# Mutating a nanobody against Thermotoga acyl carrier protein

Target, the acyl carrier protein from Thermotoga: MGGLHVERKKLMAKFVEIASEKMGKDLETVDEENTFEELGFDSIDVIDLVMFFEDEFALRIEDEEISKIRKVKDLIDIVIKKLEEIDDEVSEG

Starting nanobody (VHH): EVQLVESGGGVVQPGGSLRLSCAASGFTFRIPIMYWYRQAAGIERELIASIHEDGRTYYVDSVKGRFTISRDNSENTMYLQMNSLRAEDTGLYYCATLIEVDGKLRKVWGQGTLVTVSS

The target site combines a helical face, where M12, A13 and V16 lie among K9, K14, E17, S20 and E21, with an acidic loop from D26 to D31. The binder's CDR2 meets target E17 and E21, while CDR3 covers the nonpolar patch and pairs its backbone with the loop. Framework residues reach target S20, D26 and E28.

Numbering is sequential along each chain, not by an antibody scheme. All structures and binding effects are computational predictions, with no experimental measurements behind them.

## 1. I to F at position 31, K to V at position 107

This variant is predicted to destabilize the complex. Binder I31, in CDR1, has no lasting target contact, whereas K107, in CDR3, lies against target E28 and shares a backbone hydrogen bond with it. The variant cannot be placed reliably. Losing a positive charge beside the acidic loop is a plausible cause, though either mutation could contribute.

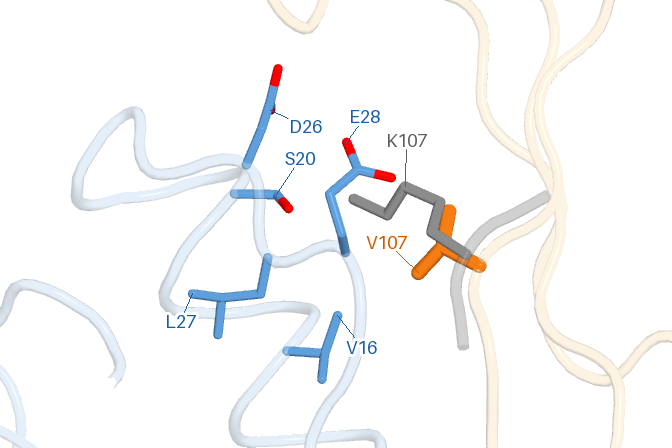
K to V at position 107, overlaid on the earlier pose, with the old side chain gray, the new one orange and target residues including D26 and E28 blue. Only one of the repeated predictions is pictured each time, with dashes for its possible hydrogen bonds; the text goes by what most predictions agree on, which may be fewer bonds.

## 2. K to A at position 107

Alanine here is predicted to destabilize the complex strongly. It could in principle keep the backbone hydrogen bond to target E28, yet no dependable pose emerges. The lysine side chain therefore seems to matter, through its length, its charge or both.

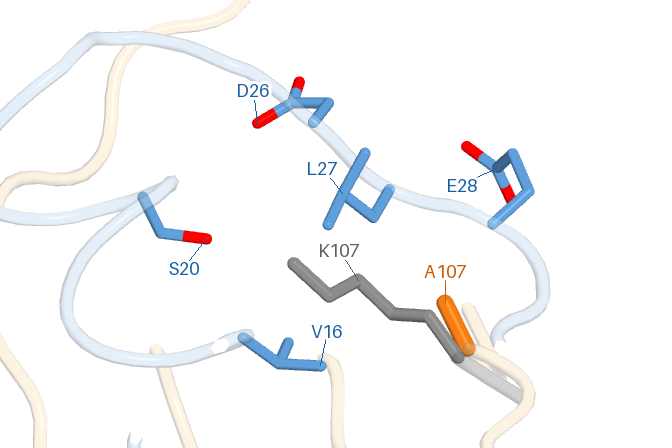
K to A at position 107, overlaid on the earlier pose near target D26, L27 and E28.

## 3. K to M at position 107

A large destabilization is also predicted for methionine. It roughly matches the reach of the lysine lying against target E28, but is neutral. The variant's placement is uncertain, and the comparison suggests that length without charge is insufficient.

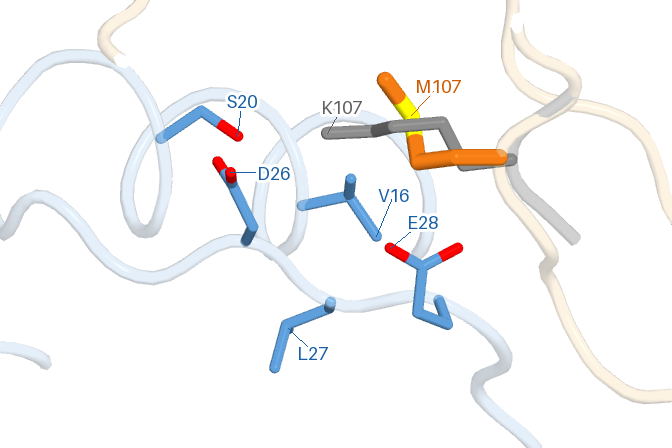
K to M at position 107, set on the earlier pose beside target D26 and E28.

## 4. E to L at position 53, G to S at position 103

Together these mutations are predicted to destabilize the complex severely. Binder E53, in CDR2, has no steady partner, and G103, in CDR3, only grazes target D31. These sparse contacts do not explain the result, and the variant has no trustworthy pose. Glycine may permit a loop shape that serine resists.

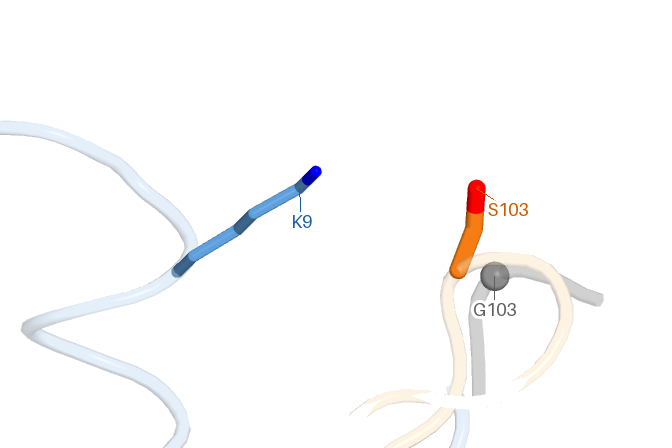
G to S at position 103, with target K9.

## 5. R to F at position 106

The prediction is a less stable complex. Binder R106, in CDR3, merely brushes target E28 and T29, and the position of its replacement is unresolved. Arginine may help through longer-range attraction to the acidic loop, which phenylalanine cannot supply.

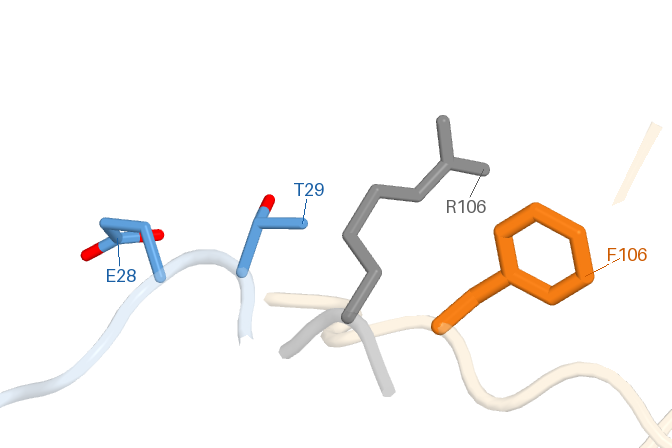
R to F at position 106, overlaid on the earlier pose by target E28 and T29.

## 6. S to N at position 50, K to Y at position 104

This pair is predicted to destabilize the complex greatly. Binder S50, in CDR2, hydrogen-bonds to target E21, and K104, in CDR3, rests on target T29 and D31. With no reliable new pose, crowding at position 50 and lost charge at 104 both remain possible causes. The starting sequence is still the best design so far.

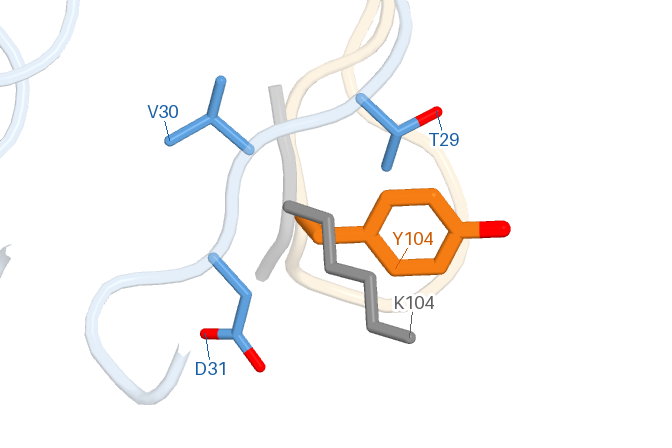
K to Y at position 104, set on the earlier pose near target T29, V30 and D31.

## 7. P to L at position 32, K to R at position 107

This variant is predicted to stabilize the complex. In CDR1, L32 lightly touches target A13, where proline had no steady contact. Binder R107 retains lysine's contacts with target E28, and adds packing against target D26 and hydrogen bonds to target S20 and the L27 backbone. Elsewhere, binder R30 gains a salt bridge to target E7, while binder W109 stops packing against target E28.

Arginine keeps the charge and offers more hydrogen-bond donors, which plausibly suits this loop, but its effect is not separated from that of L32. Both mutations carry forward.

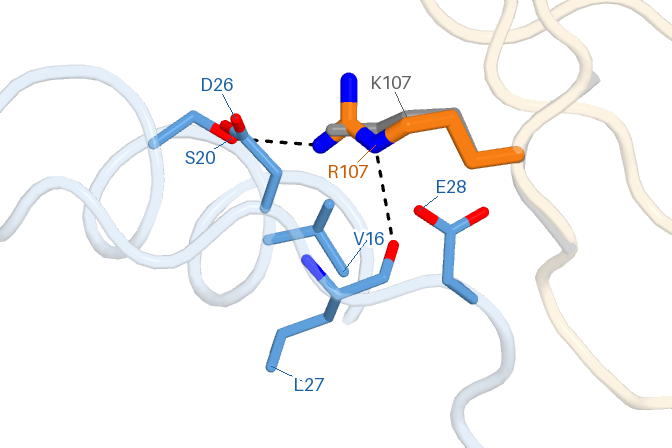
K to R at position 107, with target S20, D26, L27 and E28.

## 8. E to S at position 53, R to L at position 106

Against the new best design so far, a much less stable complex is predicted. Beforehand, binder E53 only skims target K10, as R106 does target E28 and T29. The variant cannot be positioned with confidence. Each mutation removes a charge near an opposite one, so weaker electrostatic attraction is a possible explanation.

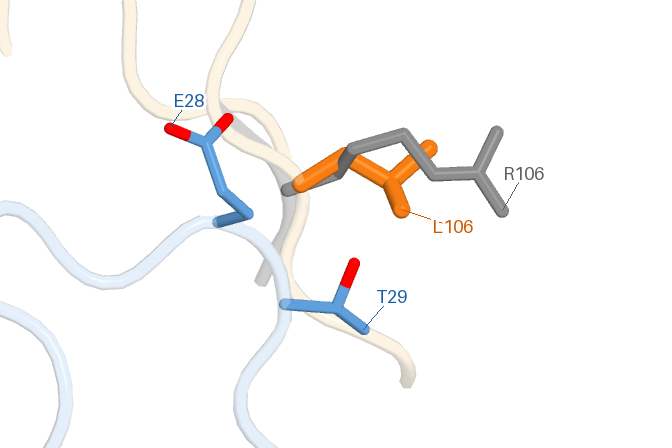
R to L at position 106, overlaid on the earlier pose beside target E28 and T29.

## 9. I to V at position 33, R to L at position 106

These mutations are predicted to destabilize the complex. Shortening I33, in CDR1, removes its packing against target A13, while L106 settles against target T29, which arginine only brushed. Binder L32 gains contact with target K9, but binder R30 loses its salt bridge to target E7 and R107 its packing on target D26. The new packing apparently fails to offset the losses.

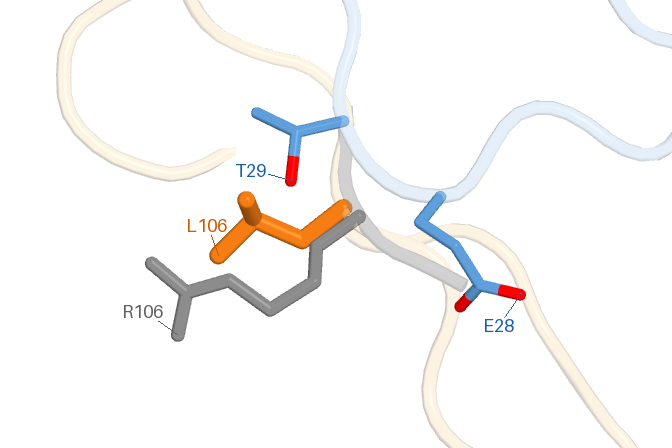
R to L at position 106, with target E28 and T29.

## 10. I to M at position 33, K to M at position 104

The two methionines are predicted to destabilize the complex sharply. Binder residue 33 moves from target A13 to E17, and binder H52 loses its own packing there, while W109 regains packing against target E28. Binder M104 touches target T29 and D31 just as lysine did. M33 may displace H52, or position 104 may need a positive charge beside the aspartate.

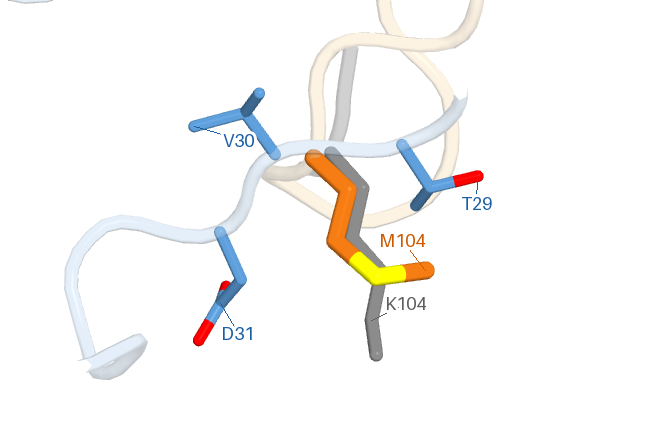
K to M at position 104, with target T29, V30 and D31.

## 11. E to S at position 53

On its own, this mutation is predicted to destabilize the complex strongly. Binder E53 has only a glancing contact with target K10, which hardly explains so large an effect, and the variant yields no convincing pose. This change could have been enough to cause the result of variant 8.

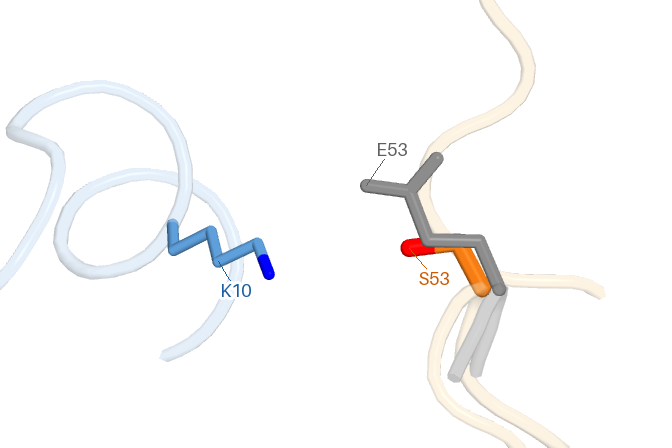
E to S at position 53, set on the earlier pose near target K10.

## 12. E to S at position 53, L to Y at position 98

This combination is predicted to stabilize the complex. Binder S53 has no steady target contact. In CDR3, L98 lay against target A13 and V16; Y98 keeps V16, packs against target L27 and hydrogen-bonds to its backbone.

Around it, binder I33 gains packing against target E17, H52 a hydrogen bond to target E21, and R107 a salt bridge to target D26. Binder Y37 lets go of that aspartate, and the bridge from R30 to target E7 disappears.

Only Y98 distinguishes this variant from variant 11, so tyrosine earns the credit in this background, probably because it combines nonpolar packing with a hydrogen bond. Both mutations enter the best design so far.

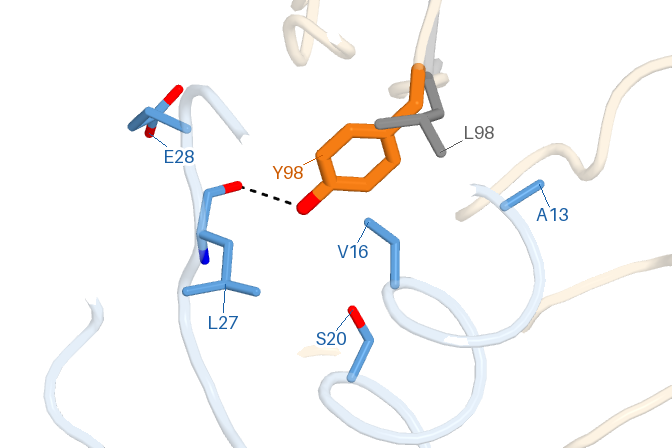
L to Y at position 98, with target A13, V16 and L27.

## 13. Y to F at position 98, L to R at position 105

A major loss of complex stability is predicted. Phenylalanine lacks the hydroxyl with which Y98 can bond to the target L27 backbone. Binder L105, in CDR3, sits against target M12 and pairs its backbone with target V30, so arginine brings charge to a nonpolar spot. Either change could be responsible, and no reliable pose distinguishes them.

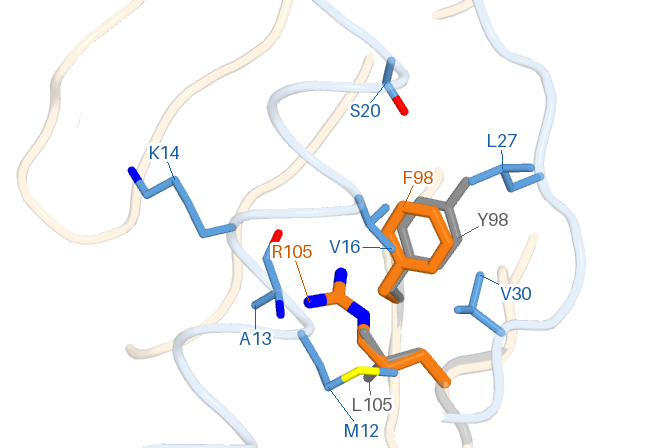
Y to F at position 98 and L to R at position 105, overlaid on the earlier pose with target M12, V16, L27 and V30.

## 14. L to D at position 105, R to S at position 106

This variant is predicted to destabilize the complex heavily. It swaps the leucine covering target M12 for a carboxylate and removes the arginine near target E28 and T29. Its binding geometry is unresolved, but a more negative, less hydrophobic CDR3 would be expected to fit this site poorly.

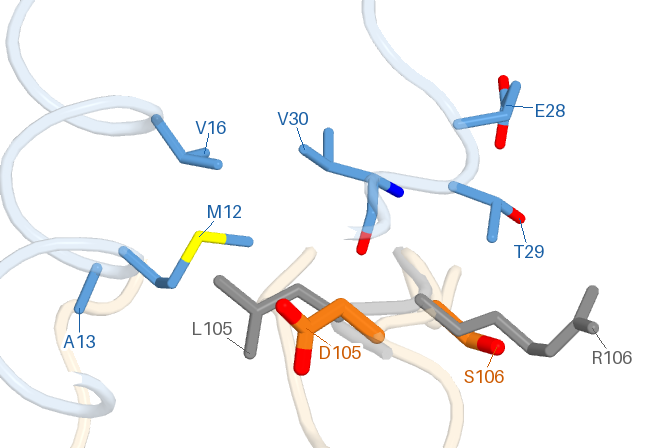
L to D at position 105 and R to S at position 106, set on the earlier pose with target M12, E28, T29 and V30.

## 15. R to F at position 107

Phenylalanine is predicted to leave the complex far less stable. Binder R107 now forms salt bridges with target D26 and E28, which an aromatic ring cannot replace, and no credible pose results. Together with the alanine and methionine variants, this points to a need for positive charge here.

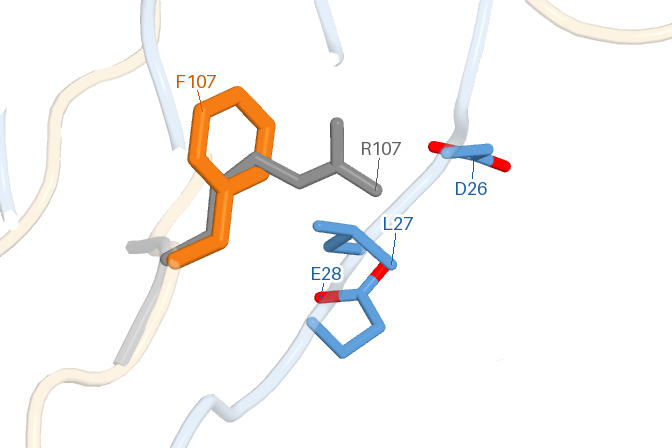
R to F at position 107, overlaid on the earlier pose beside target D26, L27 and E28.

## 16. Y to T at position 35, L to I at position 105

The pair is predicted to destabilize the complex greatly. Binder Y35, in CDR1, lightly touched target V16, E17 and S20, while L105 engaged target M12 and V30. The pose now shifts, putting T35 against target M51 and I105 against target I47. Binder L47 leaves target S20 and E21, and K104 leaves target T29. Aromatic bulk at 35, leucine's shape at 105, or both may help hold the original alignment.

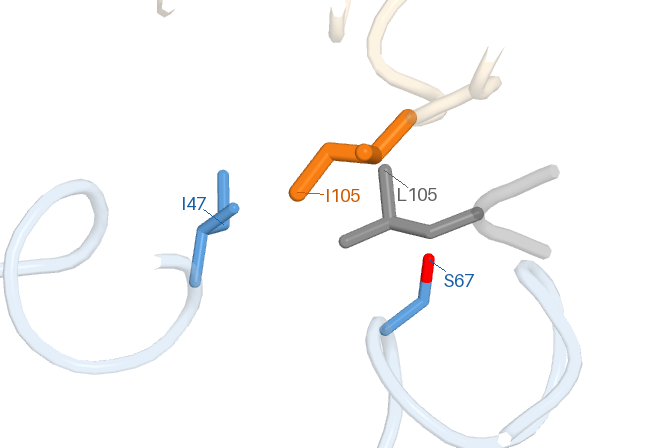
L to I at position 105, with the old binder laid onto the new pose near target I47 and S67.

## 17. I to V at position 33

Valine alone is predicted to stabilize the complex. Where I33 pressed against target E17, V33 only grazes it, and binder H52 gains a hydrogen bond to that glutamate. The smaller side chain may make room for this bond, consistent with H52 losing contact when methionine was tried. Variant 9 also contained V33, but alongside L106 and in an earlier background. The mutation carries forward.

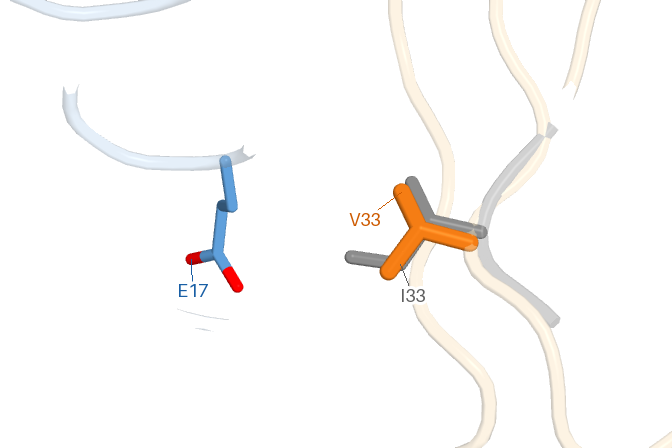
I to V at position 33, with target E17.

## 18. H to Y at position 52, Y to P at position 98

Severe destabilization of the complex is predicted. Binder H52, in CDR2, hydrogen-bonds to target E17 and E21, and Y98 engages target V16 and L27. The variant has no dependable placement. Tyrosine may be too large for the histidine's position, while proline removes the aromatic side chain at 98 and could distort CDR3.

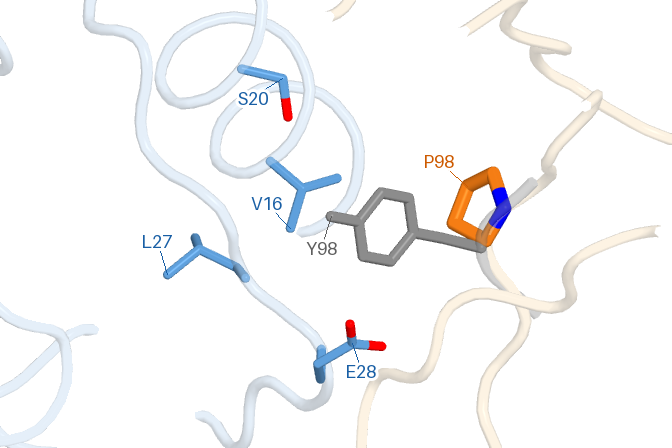
Y to P at position 98, set on the earlier pose near target V16 and L27.

## 19. S to N at position 50, R to Y at position 56

These CDR2 mutations are predicted to destabilize the complex strongly. Binder N50 keeps a hydrogen bond to target E21 and adds packing against it. Y56 only brushes that residue, giving up arginine's salt bridge to target E17 along with its unfavorable closeness to target K14. Binder V33 gains packing against target E17, while L47 loses it against target E21. The lost salt bridge may outweigh the relieved repulsion, although N50 could also contribute.

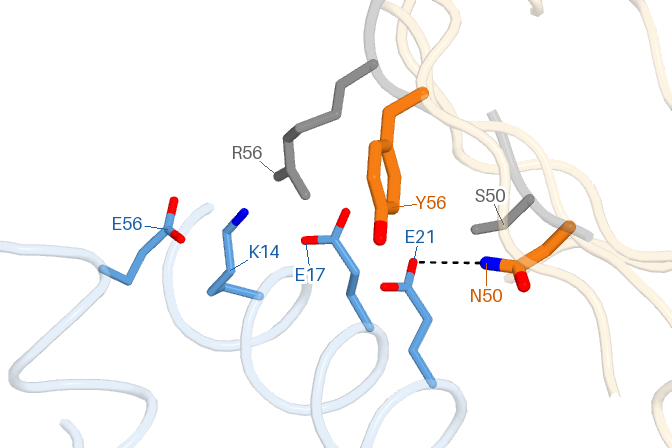
S to N at position 50 and R to Y at position 56, with target K14, E17 and E21.

## The resulting design

The best design overall is variant 17: EVQLVESGGGVVQPGGSLRLSCAASGFTFRILVMYWYRQAAGIERELIASIHSDGRTYYVDSVKGRFTISRDNSENTMYLQMNSLRAEDTGLYYCATYIEVDGKLRRVWGQGTLVTVSS

It carries L32, V33, S53, Y98 and R107. Its complex is predicted to be far more stable than the starting one, with moderate confidence in the modelled interface.

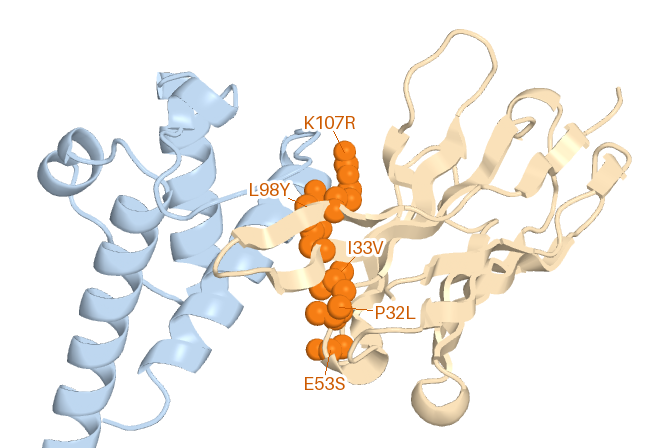
The whole final complex, with the target pale blue, the binder pale orange and side chains that differ from the start as orange spheres.

## What this target wants from a binder

At the target's acidic loop, the predictions favor a positively charged CDR3 whose backbone pairs with target E28 and V30. Arginine at binder position 107 bridges target D26 and E28, with K104 and R106 nearby. Over the nonpolar patch, they favor tyrosine at 98, which covers target V16 and bonds to the target L27 backbone, and retaining leucine at 105 against target M12 and V16.

Along the helix, the favored design meets target E17 and E21 with hydrogen-bond donors and positive charge from binder S50, H52, R56 and Y58, with a small valine at 33 beside them. Binder L47 adds packing, and E100 pairs with target K9, though positions 47, 58 and 100 were never varied.

The predictions argue most directly against neutral residues at 107 and phenylalanine at 106. Paired mutations also caution against charge at 105, loss of charge at 56 or 104, and proline at 98. Even lightly contacting positions such as 53 can matter greatly, so each mutation needs judging in the sequence that will carry it.